Student: The target is sporulation protein YabP: MGYEVTASTIHHVSMEDRRSLMVSGVEGVDVFDDTHIVLTTIQGVLTITGEGLRIEKLALDGGDLKVEGKIDTLCYEDSVDRSARGFLSRLFG

The starting minibinder is: SSELKEILEAIKERAKKVDDSMELLKVMLALYNVLRLVAKEKDEEEKKEFVKIAKEIYELIKEKYKELGIGDEVHRNVLESIEKKLEKIQ

Co-folded model of the target and the binder:
Amino acid sequence: MGYEVTASTIHHVSMEDRRSLMVSGVEGVDVFDDTHIVLTTIQGVLTITGEGLRIEKLALDGGDLKVEGKIDTLCYEDSVDRSARGFLSRLFG
Amino acid sequence: SSELKEILEAIKERAKKVDDSMELLKVMLALYNVLRLVAKEKDEEEKKEFVKIAKEIYELIKEKYKELGIGDEVHRNVLESIEKKLEKIQ
Repeated sequence: MGYEVTASTIHHVSMEDRRSLMVSGVEGVDVFDDTHIVLTTIQGVLTITGEGLRIEKLALDGGDLKVEGKIDTLCYEDSVDRSARGFLSRLFG
Repeated sequence: SSELKEILEAIKERAKKVDDSMELLKVMLALYNVLRLVAKEKDEEEKKEFVKIAKEIYELIKEKYKELGIGDEVHRNVLESIEKKLEKIQ
């Protein structure tokens, strides 16, 4: 398909049964493991906590992400200036 | 900035050591996140240097992608996003 994918201009979150989470407006994934997924979004930093978390779909050029697992919390922090060095520590850490 | 160069070199060293799909995805996401910062770099000469290192990392990622036999949609979409980002920065 020869069309251009544009990033979402809306941050939308949809959750079903606390096991499936669909997120738009995603600009990057800062942390992921089976208990924490931290996203940079157009509406701030979203921290997702839970058990058995996994990324099922991720399209960064469109800003879409789907998470599966048991969802415990969704927590927003307003965007703060984050250094790339801090990011590497959290992601690889 | 010299911070971006150091970070890109660290990602490159990590990419050389990748031996499973989860670690590869982390390296790919790290590169994508840093490319967002490189795109904002004002110094055009430094930007060219950062892009060169990023392309080296991208080639290592492709080599590991093939070695590990990765075929899932998540890795593919992230790889494509890296490719598009590199093209737009140049």

All structures and binding effects here, however plausible, are predictions rather than measurements.

How does the mutant A30I, R36Y, S81Y compare with this baseline? Binder A30 touches target F87 and F92, R36 forms a salt bridge with target E27, and S81 meets target L60.

Tutor: It probably underperforms. The binder shifts, setting I30 against target L91, Y36 against target R82, and Y81 along target A59 to D61. Salt bridges to target E27 and D61 disappear, perhaps outweighing the new packing.

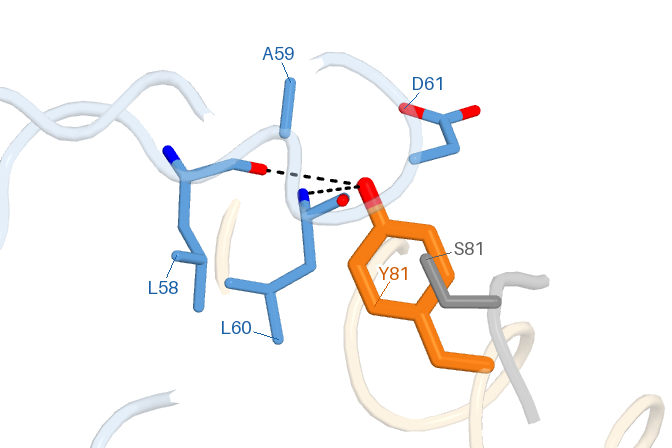
Binder S81Y, with the old side chain gray and the new orange, beside target L58 to D61 in blue. The close-ups each come from a single predicted structure, whose polar contacts are dashed; the discussion ignores those that don't recur across predictions.

Student: Binder R14 touches target F92, and V74 touches target I55 and K57. Would you agree that R14Y with V74Y improves predicted binding?

Tutor: No, it is predicted to bind far worse, with no reliable placement. Tyrosine may be too bulky at 74, but either mutation could be responsible.

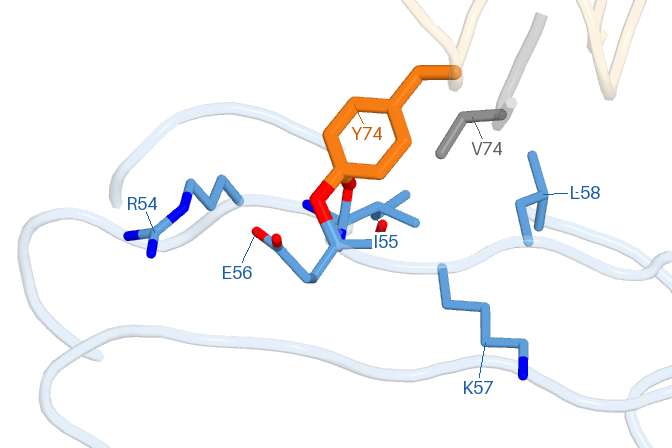
Binder V74Y beside target R54 to L58.

Student: Do E3L and R36V affect binding? Binder E3 grazes target S83 to R85, while R36 pairs with target E27.

Tutor: They seem to: predicted binding weakens sharply, and no convincing complex forms. Both remove charges near oppositely charged target residues, a plausible cost.

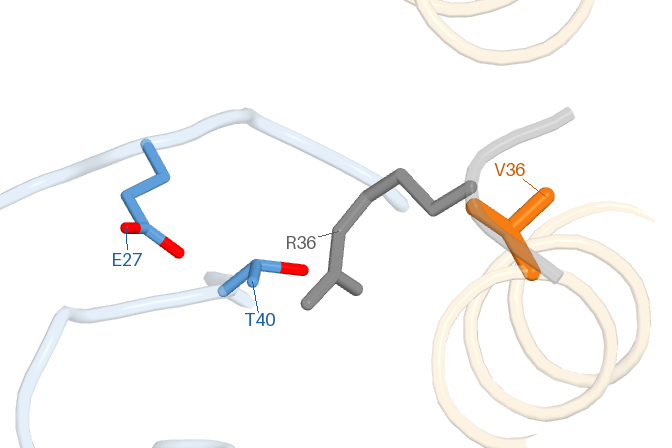
Binder R36V with target E27 and T40.

Student: Evaluate I7E, I11A and N77D. Binder I7 touches target A84 and L88, I11 brushes that same leucine, and N77 hydrogen-bonds to the backbone of target L58.

Tutor: This mutant probably outperforms the baseline, and replaces it. Binder E7 hydrogen-bonds to the backbone of target G86, F87 and L88. A carboxylate suits the exposed NH groups where a helix begins, which may explain the gain, though no mutation is isolated. Binder A11 still grazes target L88, and D77 trades the hydrogen bond for contact with target A59.

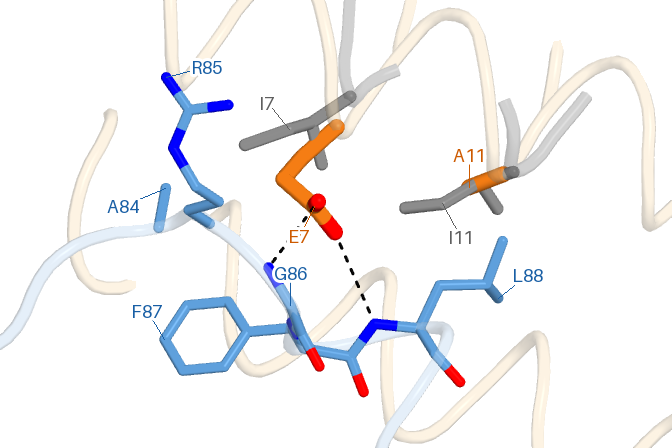
Binder I7E and I11A beside target A84 to L88.

Student: Next are E7D, at that helix cap, and K88E, at a binder position without steady target contact. My claim is better predicted binding. Agree?

Tutor: I disagree; it is predicted to be much worse. Binder D7 still touches target A84 and R85, but bonds to the backbone of R85 instead. Aspartate is probably too short to cap the helix.

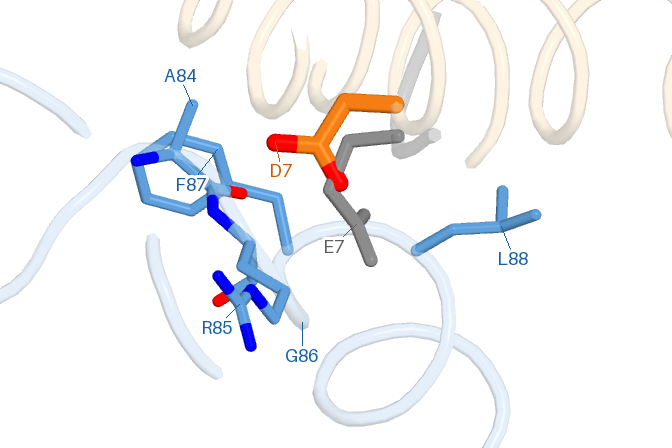
Binder E7D beside target A84 to L88.

Student: Tell me whether L29A and N33E matter. Binder L29 touches target V29 and L91; N33 bonds to target V29's backbone and touches target F87.

Tutor: Apparently so: modelled binding falls steeply, leaving the pose uncertain. Alanine likely leaves a hydrophobic gap, and glutamate cannot donate a hydrogen bond as asparagine can.

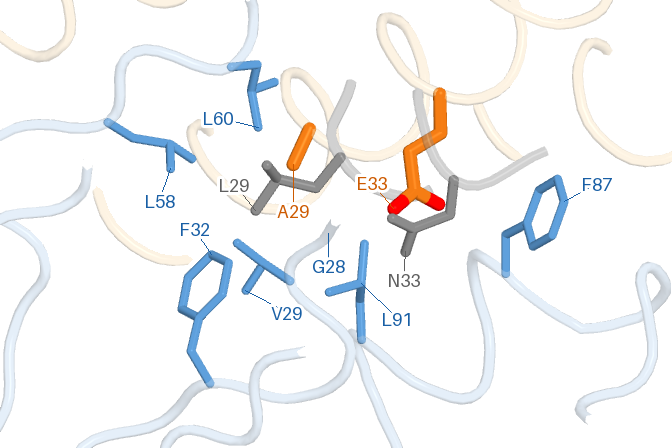
Binder N33E and L29A with target V29, F87 and L91.

Student: How do L29I, Y32N and D77N fare? Binder L29 rests against target V29 and L91, Y32 against target L60, and D77 against target A59.

Tutor: They probably fall far below the baseline. Binder I29 adds target F32 and L58, N32 keeps target L60, and N77 regains its backbone bond, so these contacts explain little. Losing the aromatic ring, or polar links elsewhere to target E27 and D61, may matter.

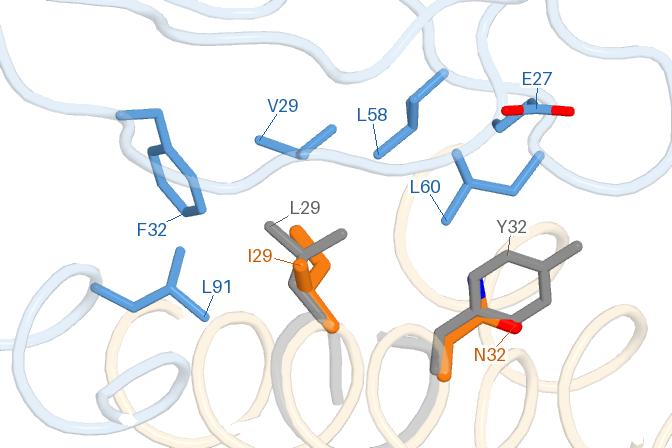
Binder L29I and Y32N with target V29, F32, L58, L60 and L91.

Student: Binder K26 touches target L91 and F92, R36 target E27, and S81 target L60 and D61. Suppose K26M, R36K and S81E improve predicted binding. Do you agree?

Tutor: No, expect far weaker binding, with no settled pose. All three original residues hydrogen-bond to the target's backbone, and those bonds may suffer. Binder E81 could also repel target D61.

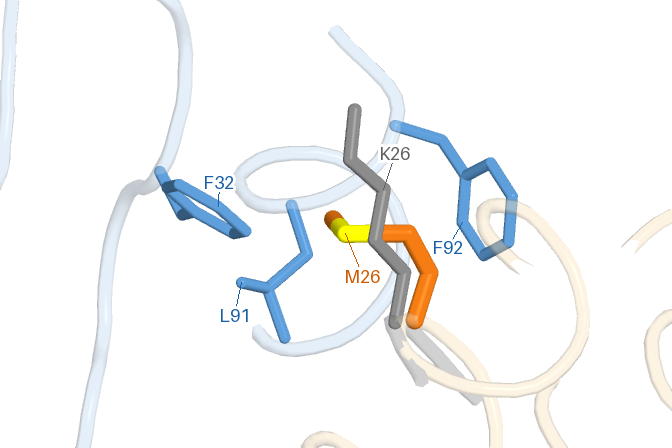
Binder K26M, laid onto the baseline pose, with target F32, L91 and F92.

Student: Does E7L with E23W change anything? Binder E7 caps the target helix, and E23 touches target F92.

Tutor: It seems to: computed binding is much weaker, and the binder finds no dependable position. Leucine cannot supply the capping bonds, and tryptophan may add crowding.

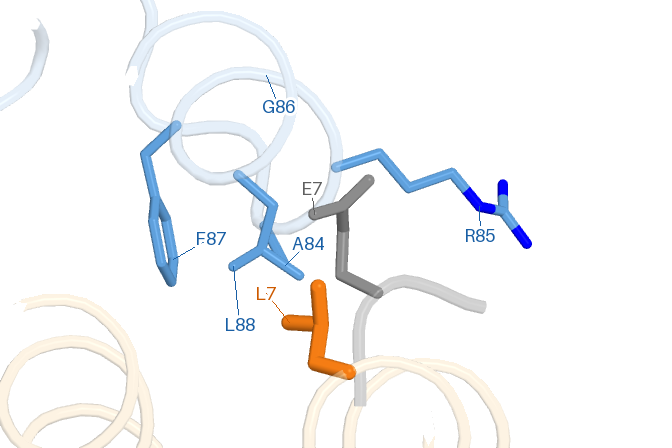
Binder E7L beside target A84 to L88.

Student: Then assess E7L with L4F and K88Q. Besides the cap, this alters binder L4, which touches target A84, and K88, which has no steady partner.

Tutor: It probably underperforms the baseline. Binder F4 keeps target A84, while L7 touches target R85 and L88 without hydrogen bonds. Again, the missing cap is a likely cause.

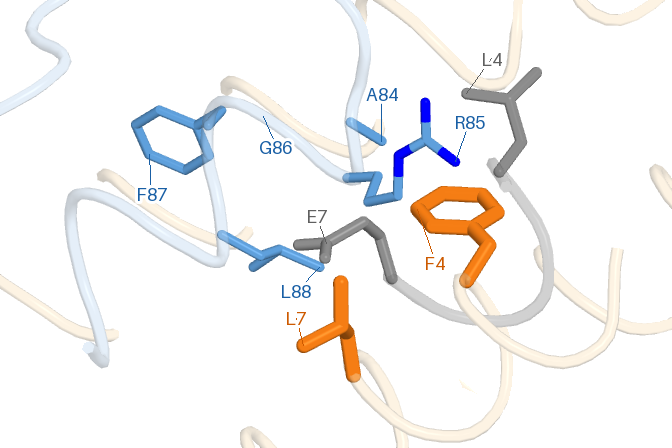
Binder E7L and L4F beside target A84 to L88.

Student: Binder E3 bonds to target S83 and R85, E23 touches target F92, and K26 holds target L91 and F92. Claim: E3L, E23H and K26L give a better predicted binder.

Tutor: I disagree; it looks far worse in the prediction, with no trustworthy arrangement. The leucines probably forfeit polar links, including the bond to target L91's backbone.

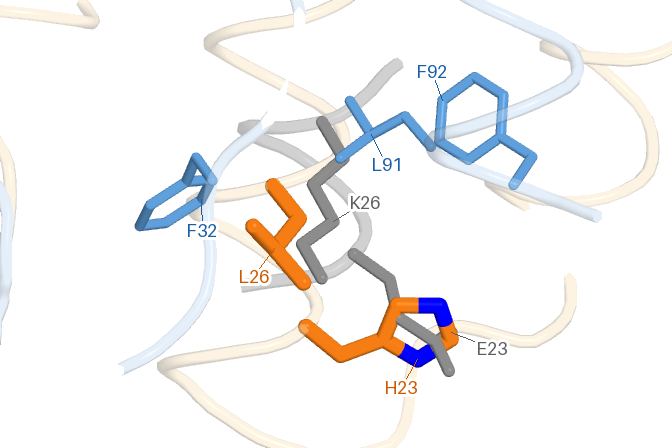
Binder K26L and E23H with target F32, L91 and F92.

Student: Do R14P and L29P influence binding? Binder R14 lies against target L88 and F92, and L29 against target V29 and L91.

Tutor: They appear to: predicted binding drops greatly, and no clear complex emerges. Both sit in binder helices, which proline likely disrupts.

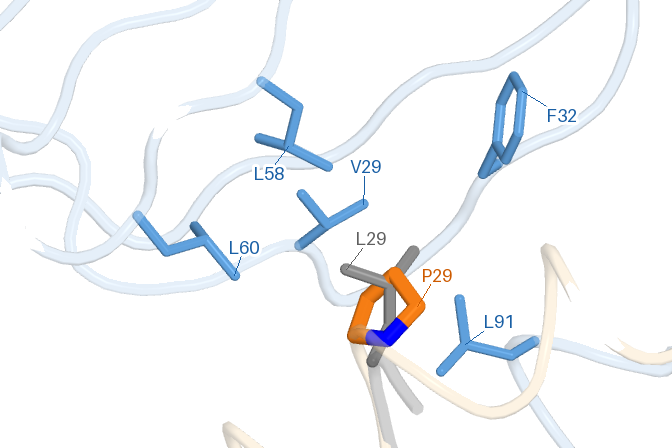
Binder L29P, laid onto the baseline pose, with target V29, F32 and L91.

Student: Weigh up A11F, M22R and K26Y. Binder A11 skims target L88, M22 touches target F32, and K26 holds target L91 and F92.

Tutor: This mutant probably does far worse, and its placement is unresolved. The new rings may crowd the target helix, while arginine brings charge to a hydrophobic contact.

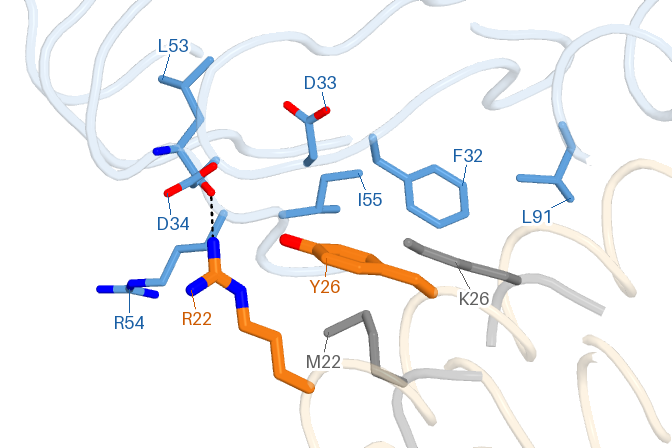
Binder K26Y and M22R with target F32, D33, D34 and L91.

Student: Binder R14 touches target L88 and F92, and D77 touches target A59. R14N with D77A improves predicted binding: agree or disagree?

Tutor: Disagree; it is predicted to be about equal, so the baseline stays. Binder N14 keeps only target L88, A77 grazes target L58, and the salt bridge to target E27 goes. Neither replaced side chain seems essential.

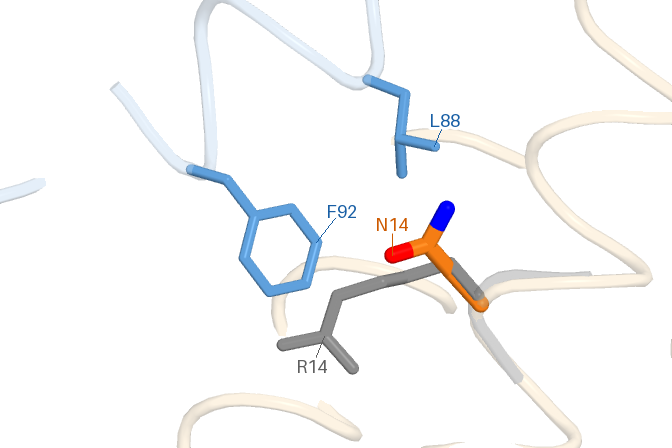
Binder R14N with target L88 and F92.

Student: Do R14E and L29Q make a difference? The old residues touch target L88 and F92, and target V29 and L91, respectively.

Tutor: They seem to: expected binding weakens greatly, without a credible pose. Since binder position 14 tolerates asparagine, I suspect the polar glutamine in a hydrophobic site, though the charge reversal could also hurt.

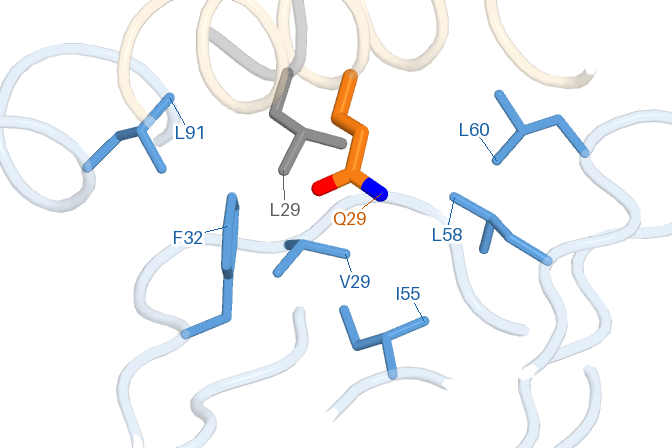
Binder L29Q with target V29, F32, L58 and L91.

Student: How does L4F with L25V compare? Binder L4 touches target A84, and L25 only just reaches target F32.

Tutor: It probably outperforms the baseline, and both mutations carry forward. Binder F4 and V25 keep the same partners, and D77 gains target L58, while R36 loses its salt bridge and S81 its contact with target L60. These contacts do not clearly explain the gain.

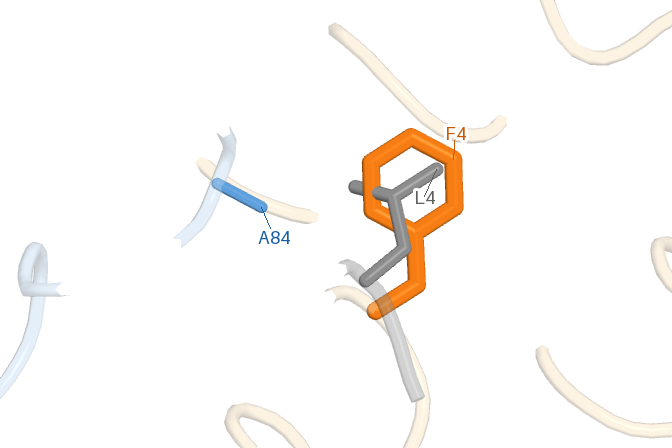
Binder L4F beside target A84.

Student: Binder F50 has no lasting target contact, and D77 touches target L58. Would you agree that F50A with D77N is a better predicted binder?

Tutor: Yes, it is predicted to bind far better, and becomes the baseline. Binder N77 again hydrogen-bonds to target L58's backbone, plausibly because its amide can donate where aspartate cannot. Binder A50 makes no steady contact but might alter helix packing. D77N also appears in a much poorer mutant, so credit stays with the pair.

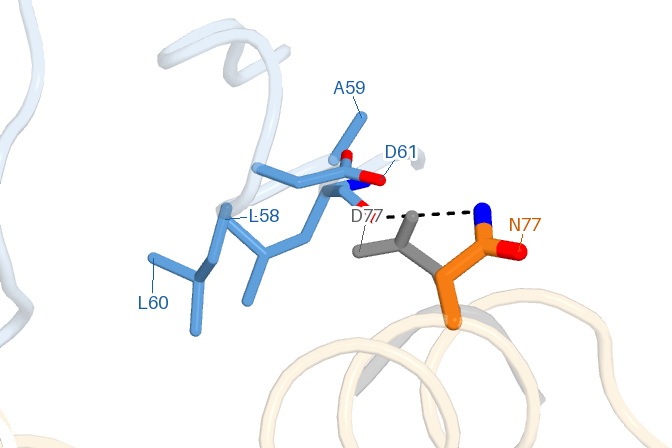
Binder D77N beside target L58 to D61.

Student: Tell me whether M22Y and E23D affect binding. Binder M22 touches target F32, and E23 touches target F92.

Tutor: They seem to: predicted binding weakens sharply, although both keep their partners. Elsewhere, binder A30 loses target F87, S81 loses its bond to target D61's backbone, and R36 nears the like-charged target R82. The mutations may disturb the wider fit.

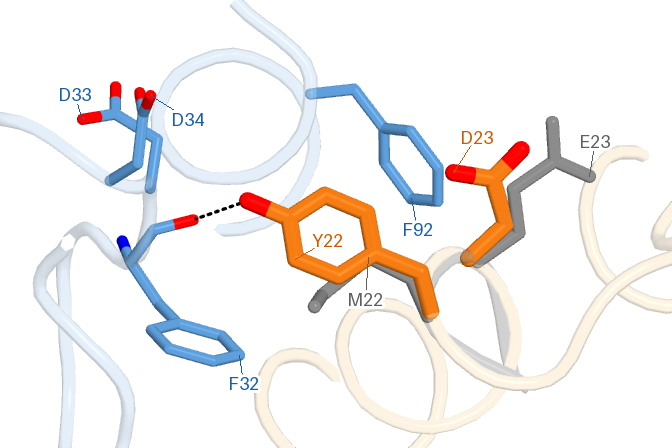
Binder M22Y and E23D with target F32, D33, D34 and F92.

Student: Which design is best overall?

Tutor: The one carrying L4F, I7E, I11A, L25V and F50A, with N77 restored. It has a confidently modelled interface and is predicted to bind far better than the start.

Its sequence is: SSEFKEELEAAKERAKKVDDSMELVKVMLALYNVLRLVAKEKDEEEKKEAVKIAKEIYELIKEKYKELGIGDEVHRNVLESIEKKLEKIQ

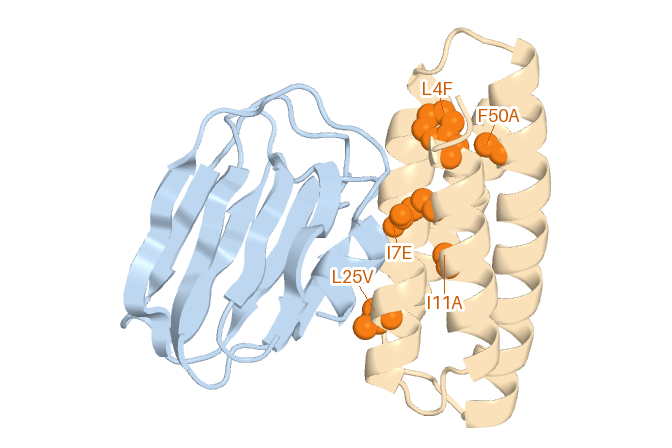
The final complex, with the target pale blue, the binder pale orange, and side chains differing from the start as orange spheres.

Student: What does this target want from a binder?

Tutor: The predictions favor hydrogen bonds to its exposed backbone: binder E7 capping target G86 to L88, K26 reaching target F32 and L91, and N33 and N77 meeting target V29 and L58. Binder R36 and S81 add bonds to target E27 and D61.

They also favor hydrophobic packing, with binder L29 on target V29 and L91, M22 on target F32, Y32 on target L60, and F4 on target A84.

Because the mutations come in groups, individual preferences are inferences. Still, the predictions argue against shortening binder E7 or making it hydrophobic, shrinking L29 or making it polar, replacing K26 with hydrophobic residues, and putting proline in the interface helices.